Side-chain substitutions in a minibinder against a tetracyclin repressor-like domain

A tryptophan near the target's N-terminus was the most distinctive residue of this site, a largely helical surface mixing hydrophobic and polar side chains. The target was a tetracyclin repressor-like C-terminal domain-containing protein from Bacteria candidate phyla, and the binder was a 76-residue minibinder. All structures and outcomes here came from computed predictions, and no affinity was measured.

Target sequence: MRPIGPALVDEVWRDISRYPPERVQAEARGFLEQQPHVATFAAVLMKQFEEPVQQAAFGLCFLLFKVLEQSLGRPFPLLAEERIQQAYEANVGWLSGTEAGAESLLDTLPAGAHASLLSYIMSVFYGGDGGHDTQVKTNLFLLLKTLTEALDIGAVDG

Starting binder: MKLSDFINGKGKEFGKAFKALNEVYKEMEELIFNPEETKKNPKSKINKKLYERFEKRAIKIQKKKGLKIEKFDDLK

Predicted structure:
Amino acid sequence: MRPIGPALVDEVWRDISRYPPERVQAEARGFLEQQPHVATFAAVLMKQFEEPVQQAAFGLCFLLFKVLEQSLGRPFPLLAEERIQQAYEANVGWLSGTEAGAESLLDTLPAGAHASLLSYIMSVFYGGDGGHDTQVKTNLFLLLKTLTEALDIGAVDG
Amino acid sequence: MKLSDFINGKGKEFGKAFKALNEVYKEMEELIFNPEETKKNPKSKINKKLYERFEKRAIKIQKKKGLKIEKFDDLK
């Protein structure tokens, strides 16, 4: 398995950005067809965002999927809806004790591959002028953290 | 290329990838949230497959309001 970190994220994104548009679409449609429960969960969560944030969040979900797939080294199996729900509920419980903004949320993450990946993606997303409020940052972080944990099937329990 | 360029829509090549992904996102959104309209217009092979997979799940999740997403008060 390949290590997860900023170098892998940049490599995956560089590859995607060099695809012809029709290949980007085929890869993204393939993701949705392979993971309908992930797609449904993400779409429901993204509905709370304004349209430009929805569009960026989808791109980040796709990037995250491709990064984790390359780290796994094989296609994902169909994730059970219950696995996604359990990861989400665990993260909602975790967030109950941390009502700070996304920057504070990143400071409270345990060390490890997930924290490094999520910290990098979130810092890139908000590293510009930081125009979005705390609730947008928190909900995006919840989405991405849930997907990362649900898709991490190469861990001990997988 | 930097991921921030994609998110901010910078550069012509980055804009193409962003646009391509947004078109797929709009297909997904329509299948998940407008299943009756997608049934009436089955002109896309990808939409038909996504529709068959998503309809039951999208209705279930909408009825349950997104797997407790409302804990953060902001789905209204």

Each design was made from, and compared with, the best one so far, called the incumbent. Substitutions always refer to the binder.

1. For the M28->F and I61->E design, predicted binding was about the same as at the start. In helix 2, F28 kept methionine's contacts with target L32, A39 and A43 but traded F58 for T40. In helix 4, E61 grazed target Q85, where isoleucine had had no steady partner. The pose shifted, and the ring seemed to rearrange the packing without improving it. The starting binder stayed.

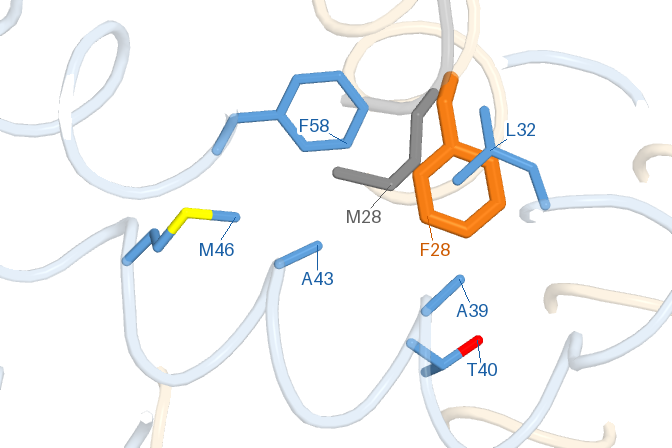
M28->F with target L32, A39, T40, A43, M46 and F58, showing the old side chain in gray, the new in orange and the target's residues in blue. The close-ups each come from a single predicted structure, whose polar contacts are dashed; a bond that most other predictions lack is treated as absent in the text.

2. With V24->A and I32->T, the complex was predicted to form less readily. These helix 2 residues had packed against the target, valine on Q25, A28, R29 and F58, and isoleucine on A43. Both substitutions removed hydrophobic surface, a plausible cause, but the design could not be placed reliably enough to read its new contacts. It was dropped.

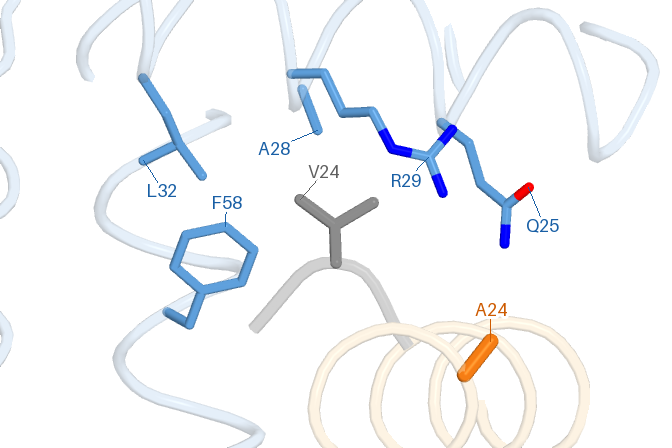
V24->A, laid onto the earlier pose, with target Q25, A28, R29, L32 and F58.

3. Next came R53->Y and R57->L, giving a binder predicted to be about as tight as the incumbent. Position 53 in helix 4 gained packing on target Q85, while position 57 lost its contact with target E81, and the pose moved. Gain and loss may have cancelled. Neither substitution was kept.

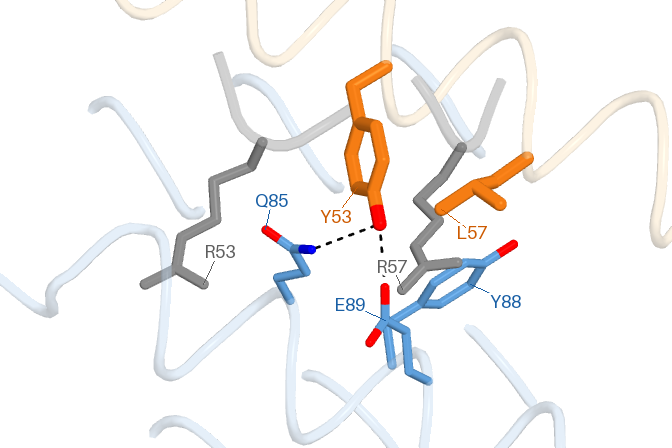
R53->Y and R57->L with target Q85, Y88 and E89, the old binder laid onto the new pose.

4. Judged against the incumbent, L21->I and N47->L conferred greatly improved predicted binding. In helix 2, I21 met the same hydrophobic target residues as leucine had: V24, F58 and F62. In helix 4, L47 brushed target P36 and T40, where asparagine had made no lasting contact. The pose shifted, and binder L3 gained packing on target V9 and Y120 and a backbone hydrogen bond to D10. The beta-branched isoleucine or the nonpolar leucine may have seated the helices better, but their effects could not be separated. This design became the incumbent.

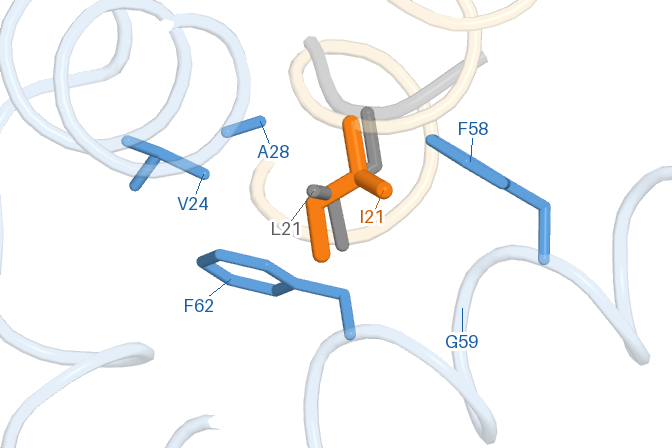
L21->I with target V24, A28, F58, G59 and F62.

5. Edited by E23->K and I69->L, the binder was expected to bind about as strongly. Lysine lost the glutamate's hydrogen bond from helix 2 to target Q25, suggesting that this bond was worth little. Loop residue 69 only skimmed target Q48, Q135 and N139 with either side chain. The incumbent stayed.

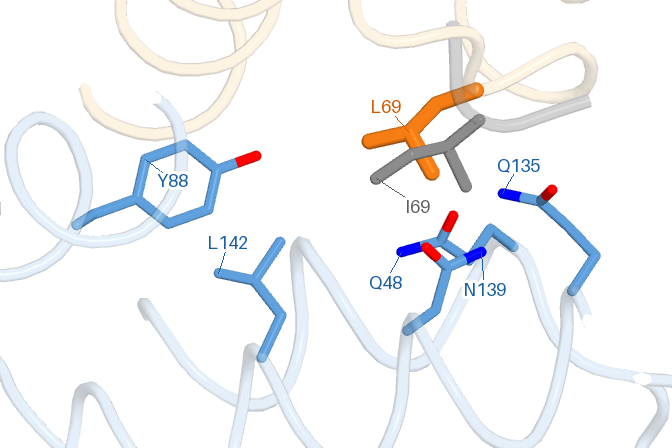
I69->L with target Q48, Y88, Q135, N139 and L142.

6. For K2->V with I7->M, the modelled interface bound much as before. Position 2, in the N-terminal loop, exchanged light contact with target D10 and W13 for light contact with Y126. In helix 1, M7 lost isoleucine's packing on target V124 and F125. Binder K10 perhaps compensated, gaining a salt bridge to target D10 and packing on W13 and V124. The pair was not retained.

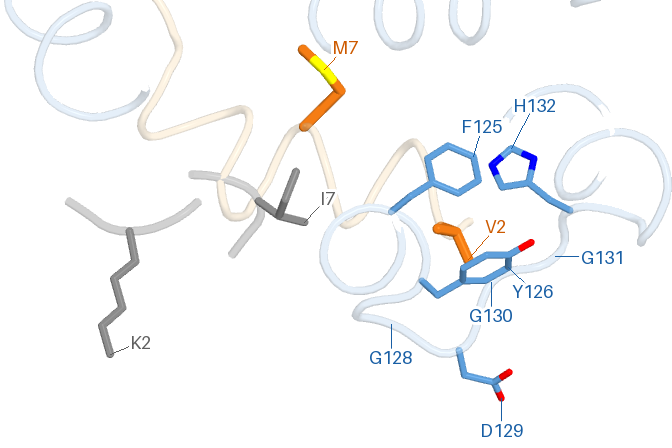
K2->V and I7->M with target F125, Y126 and G128 through H132, the old binder laid onto the new pose.

7. After K2->S and A58->L, the complex was predicted to form about as readily. S2 still grazed target W13. In helix 4, leucine extended alanine's contact with target Y88 to F41, V44 and L45. That hydrophobic gain may have been offset, since binder L3 lost its hold on target D10 and W13. The incumbent was unchanged.

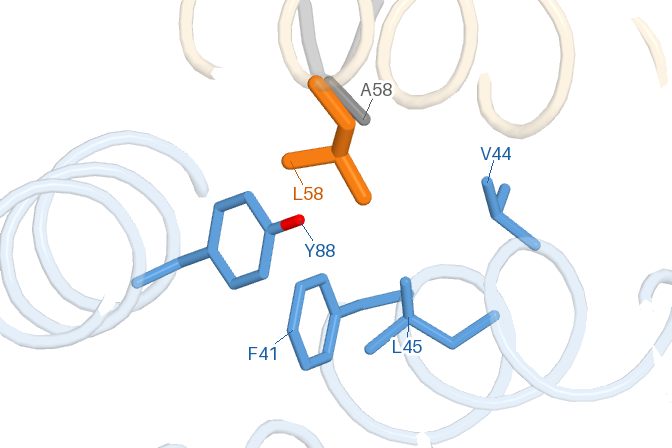
A58->L with target F41, V44, L45 and Y88.

8. The design carrying S4->A and E23->R was computed to be about as tight a binder as the incumbent. Alanine lost serine's faint contacts from helix 1 to target Y120 and V124, and arginine only brushed target Q25. The glutamate's hydrogen bond again looked dispensable, as polar contacts competing with water often are. Neither substitution went forward.

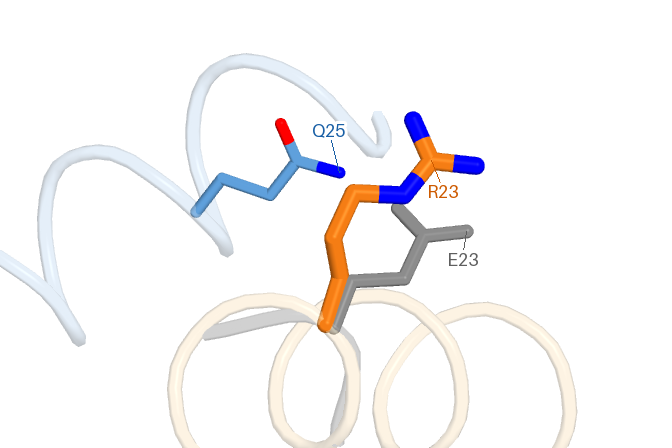
E23->R beside target Q25.

9. Relative to the incumbent, F14->A and D74->F conferred improved predicted binding. Position 14 in helix 2 had no steady target contact before or after, and loop residue 74 went from none to a light touch on target V44 and Q48. These contacts did not explain the result well. Elsewhere, binder S4 gained packing on target V124, binder M28 on target F58, and binder R57 formed a salt bridge with target E81, although binder L3 lost some contacts. The benefit may have been indirect. Both substitutions joined the incumbent.

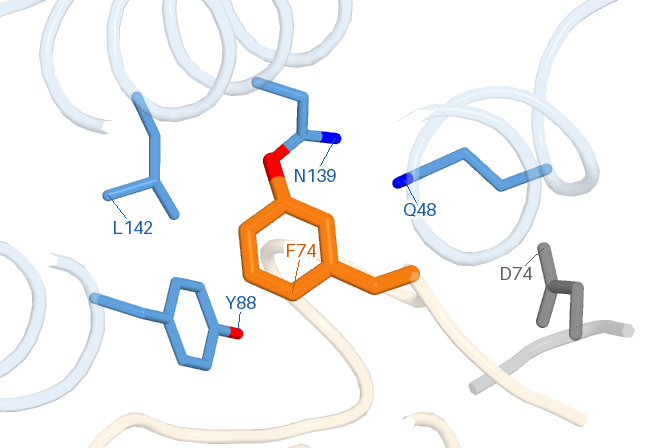
D74->F with target Q48, Y88, N139 and L142, the old binder laid onto the new pose.

10. With F33->A and A58->V, the binder was predicted to bind less strongly. Removing the helix 2 ring ended its packing on target K47, and binder M28 lost target F58. V58 added target F41, V44 and L45 to Y88, just as leucine had in design 7. Since that design had been neutral, the missing phenylalanine was the likelier cause, though valine also suits helices less well. The pair was discarded.

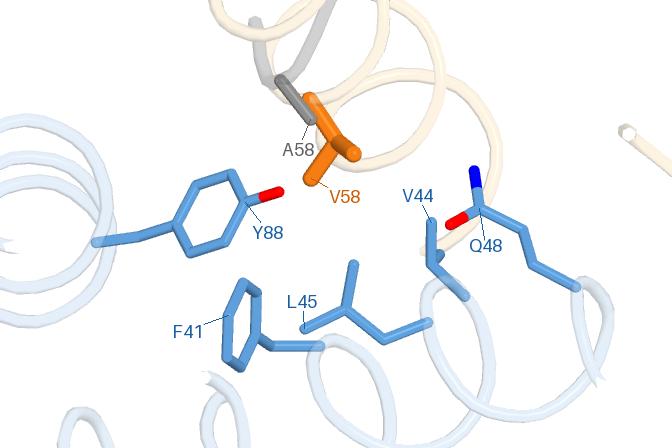
A58->V with target F41, V44, L45, Q48 and Y88.

11. For the E23->K and Y25->F design, computed binding was essentially unchanged. K23 gave up the hydrogen bond to target Q25 and sat near the similarly charged R29. Also in helix 2, F25 lost tyrosine's hydrogen bond to target Q54 and its contact with M46, but packed on Q54, Q55 and F58. The ring apparently sufficed without its hydroxyl. The incumbent remained.

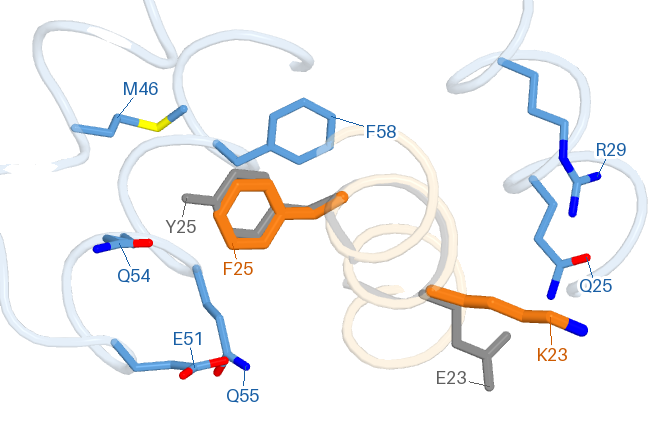
Y25->F and E23->K with target Q25, R29, M46, E51, Q54, Q55 and F58.

12. Once the binder underwent K2->W and L67->T, its complex was expected to form less readily. Where lysine had grazed target W13, W2 made a backbone hydrogen bond to it and packed on both it and R14, but binder L3 lost that tryptophan. In the loop after helix 4, the smaller, polar T67 lost leucine's packing on target V92 and L95. Either loss could have outweighed the new contacts, and the design was set aside.

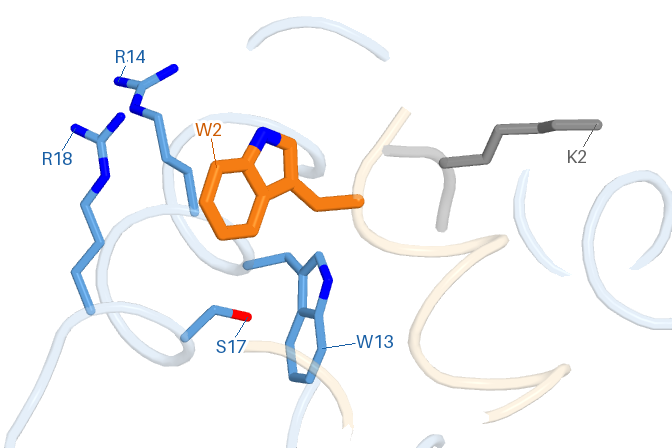
K2->W with target W13, R14, S17 and R18.

13. F6->R and F54->P were evaluated together, and the result was a far looser predicted binder. In helix 1, F6 had packed on target W13 and I16; arginine kept W13 and formed a salt bridge with D10, but lay near the positive R14. In helix 4, F54 had covered target H37, T40, F41, E81 and I84; proline held none of them, and the pose shifted. Proline both removes the ring and tends to break helices, so it probably contributed. The incumbent stood.

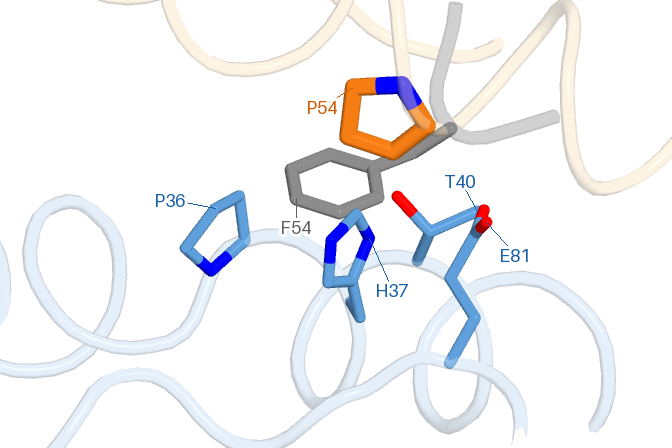
F54->P with target P36, H37, T40 and E81, the old binder laid onto the new pose.

14. Compared with the incumbent, F72->Y and F74->Y conferred no real change in predicted binding. In the C-terminal loop, Y72 lost the packing on target L95, while Y74 still grazed target Q48 but no longer V44. These particular contacts seemed to matter little. Both phenylalanines stayed.

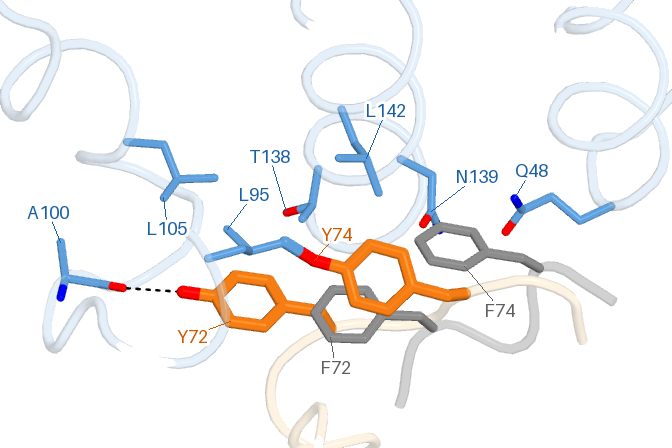
F72->Y and F74->Y with target Q48, L95, A100, L105, T138, N139 and L142.

15. Carrying E29->L and L50->T, the binder was modelled as binding less strongly. In helix 2, L29 removed a negative charge near target E51 and packed on K47, which looked favorable. In helix 4, however, L50 had lain against target H37, T40 and E81, and threonine reached only T40. The shorter side chain was therefore the more plausible cause. Neither substitution was adopted.

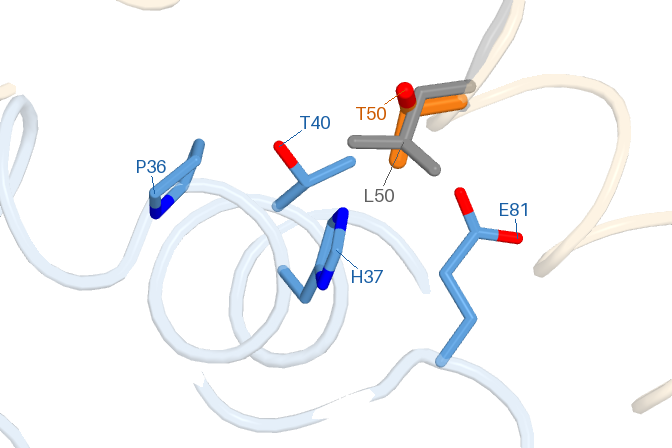
L50->T with target P36, H37, T40 and E81.

16. For V24->R with L50->K, the predicted interface bound far worse. Binder R24 kept target A28 and R29 but lost Q25 and L32, and put its positive charge beside that of R29. K50 still packed on target H37 and T40 and hydrogen-bonded to H37, but lost E81. Helix 1 also shed contacts with target Y120 and V124. Charging two packed positions probably brought desolvation costs as well as repulsion. The design was dropped.

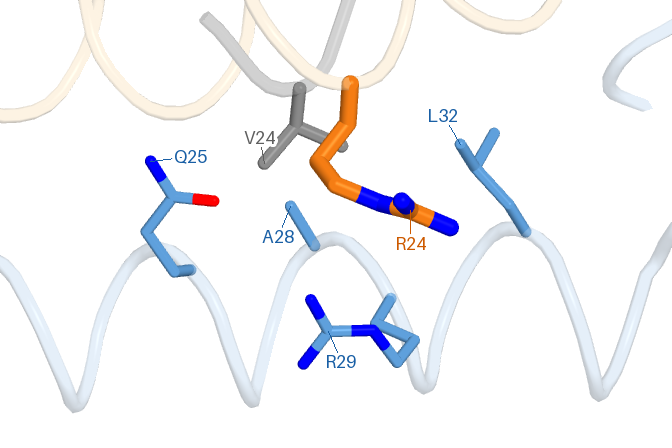
V24->R with target Q25, A28, R29 and L32.

17. With F54->D and R57->E, the complex was predicted to form far less readily. D54 lost all of the ring's packing, and E57 lost arginine's salt bridge to target E81 and its contact with Q85. The pose shifted, and binder L50 came away from target H37, T40 and E81. Two acidic residues likely suited this partly hydrophobic, partly acidic patch poorly. The incumbent was kept.

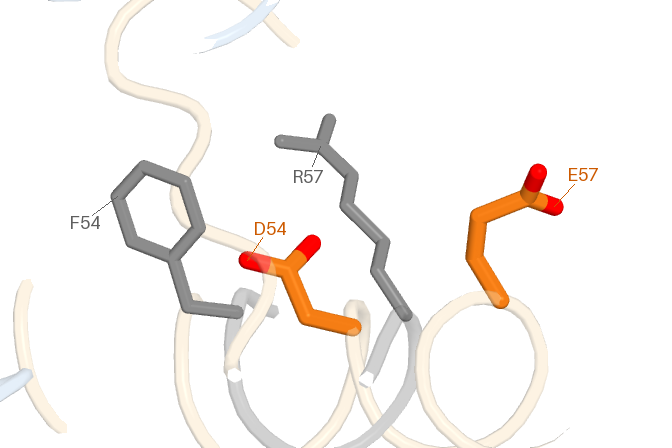
F54->D and R57->E, the old binder laid onto the new pose, with no target residue near enough to draw.

The best overall was design 9, which carried F14->A, L21->I, N47->L and D74->F and was predicted to bind far better than the start.

Final binder: MKLSDFINGKGKEAGKAFKAINEVYKEMEELIFNPEETKKNPKSKILKKLYERFEKRAIKIQKKKGLKIEKFDFLK

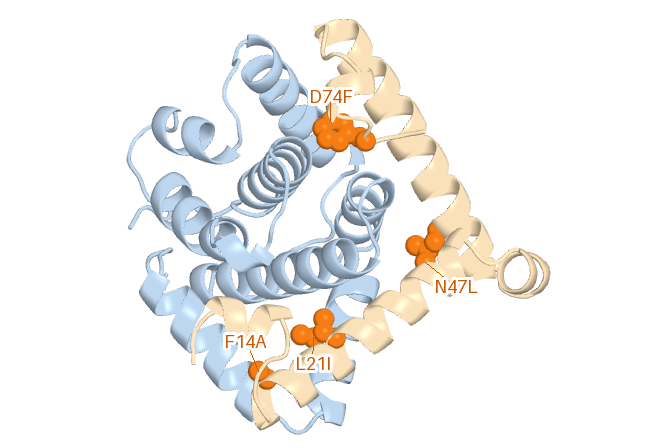
The final complex, with the target pale blue, the binder pale orange and side chains that differ from the start as orange spheres.

The predictions favored hydrophobic packing from three binder helices. In helix 1, L3 and F6 lay on target W13, and I7 on target L60 and V124. Helix 2 placed I21 on target F58 and F62, a valine at 24 beside target A28 and R29, an aromatic ring at 25 and M28 on target F58, and F33 on target K47. Helix 4 set L50 and F54 against target H37 and T40, with arginines at 53 and 57 pairing with target E81. Beyond it, binder L67 covered target V92 and L95. Both improvements also included a nonpolar residue at the rim, binder L47 or F74.

The predictions disfavored designs that shrank or charged binder positions 24 and 50, trimmed F33 or L67, or replaced F54 with proline or aspartate. Every substitution came with a partner, so these assignments remain inferences, best supported at 24, 50 and 54, where two different designs agreed. The hydrogen bonds from binder E23 and Y25 appeared optional, and designs with extra packing at 2 or 58 showed no net predicted gain. The favored course was to preserve the nonpolar core first and keep new charges out of it.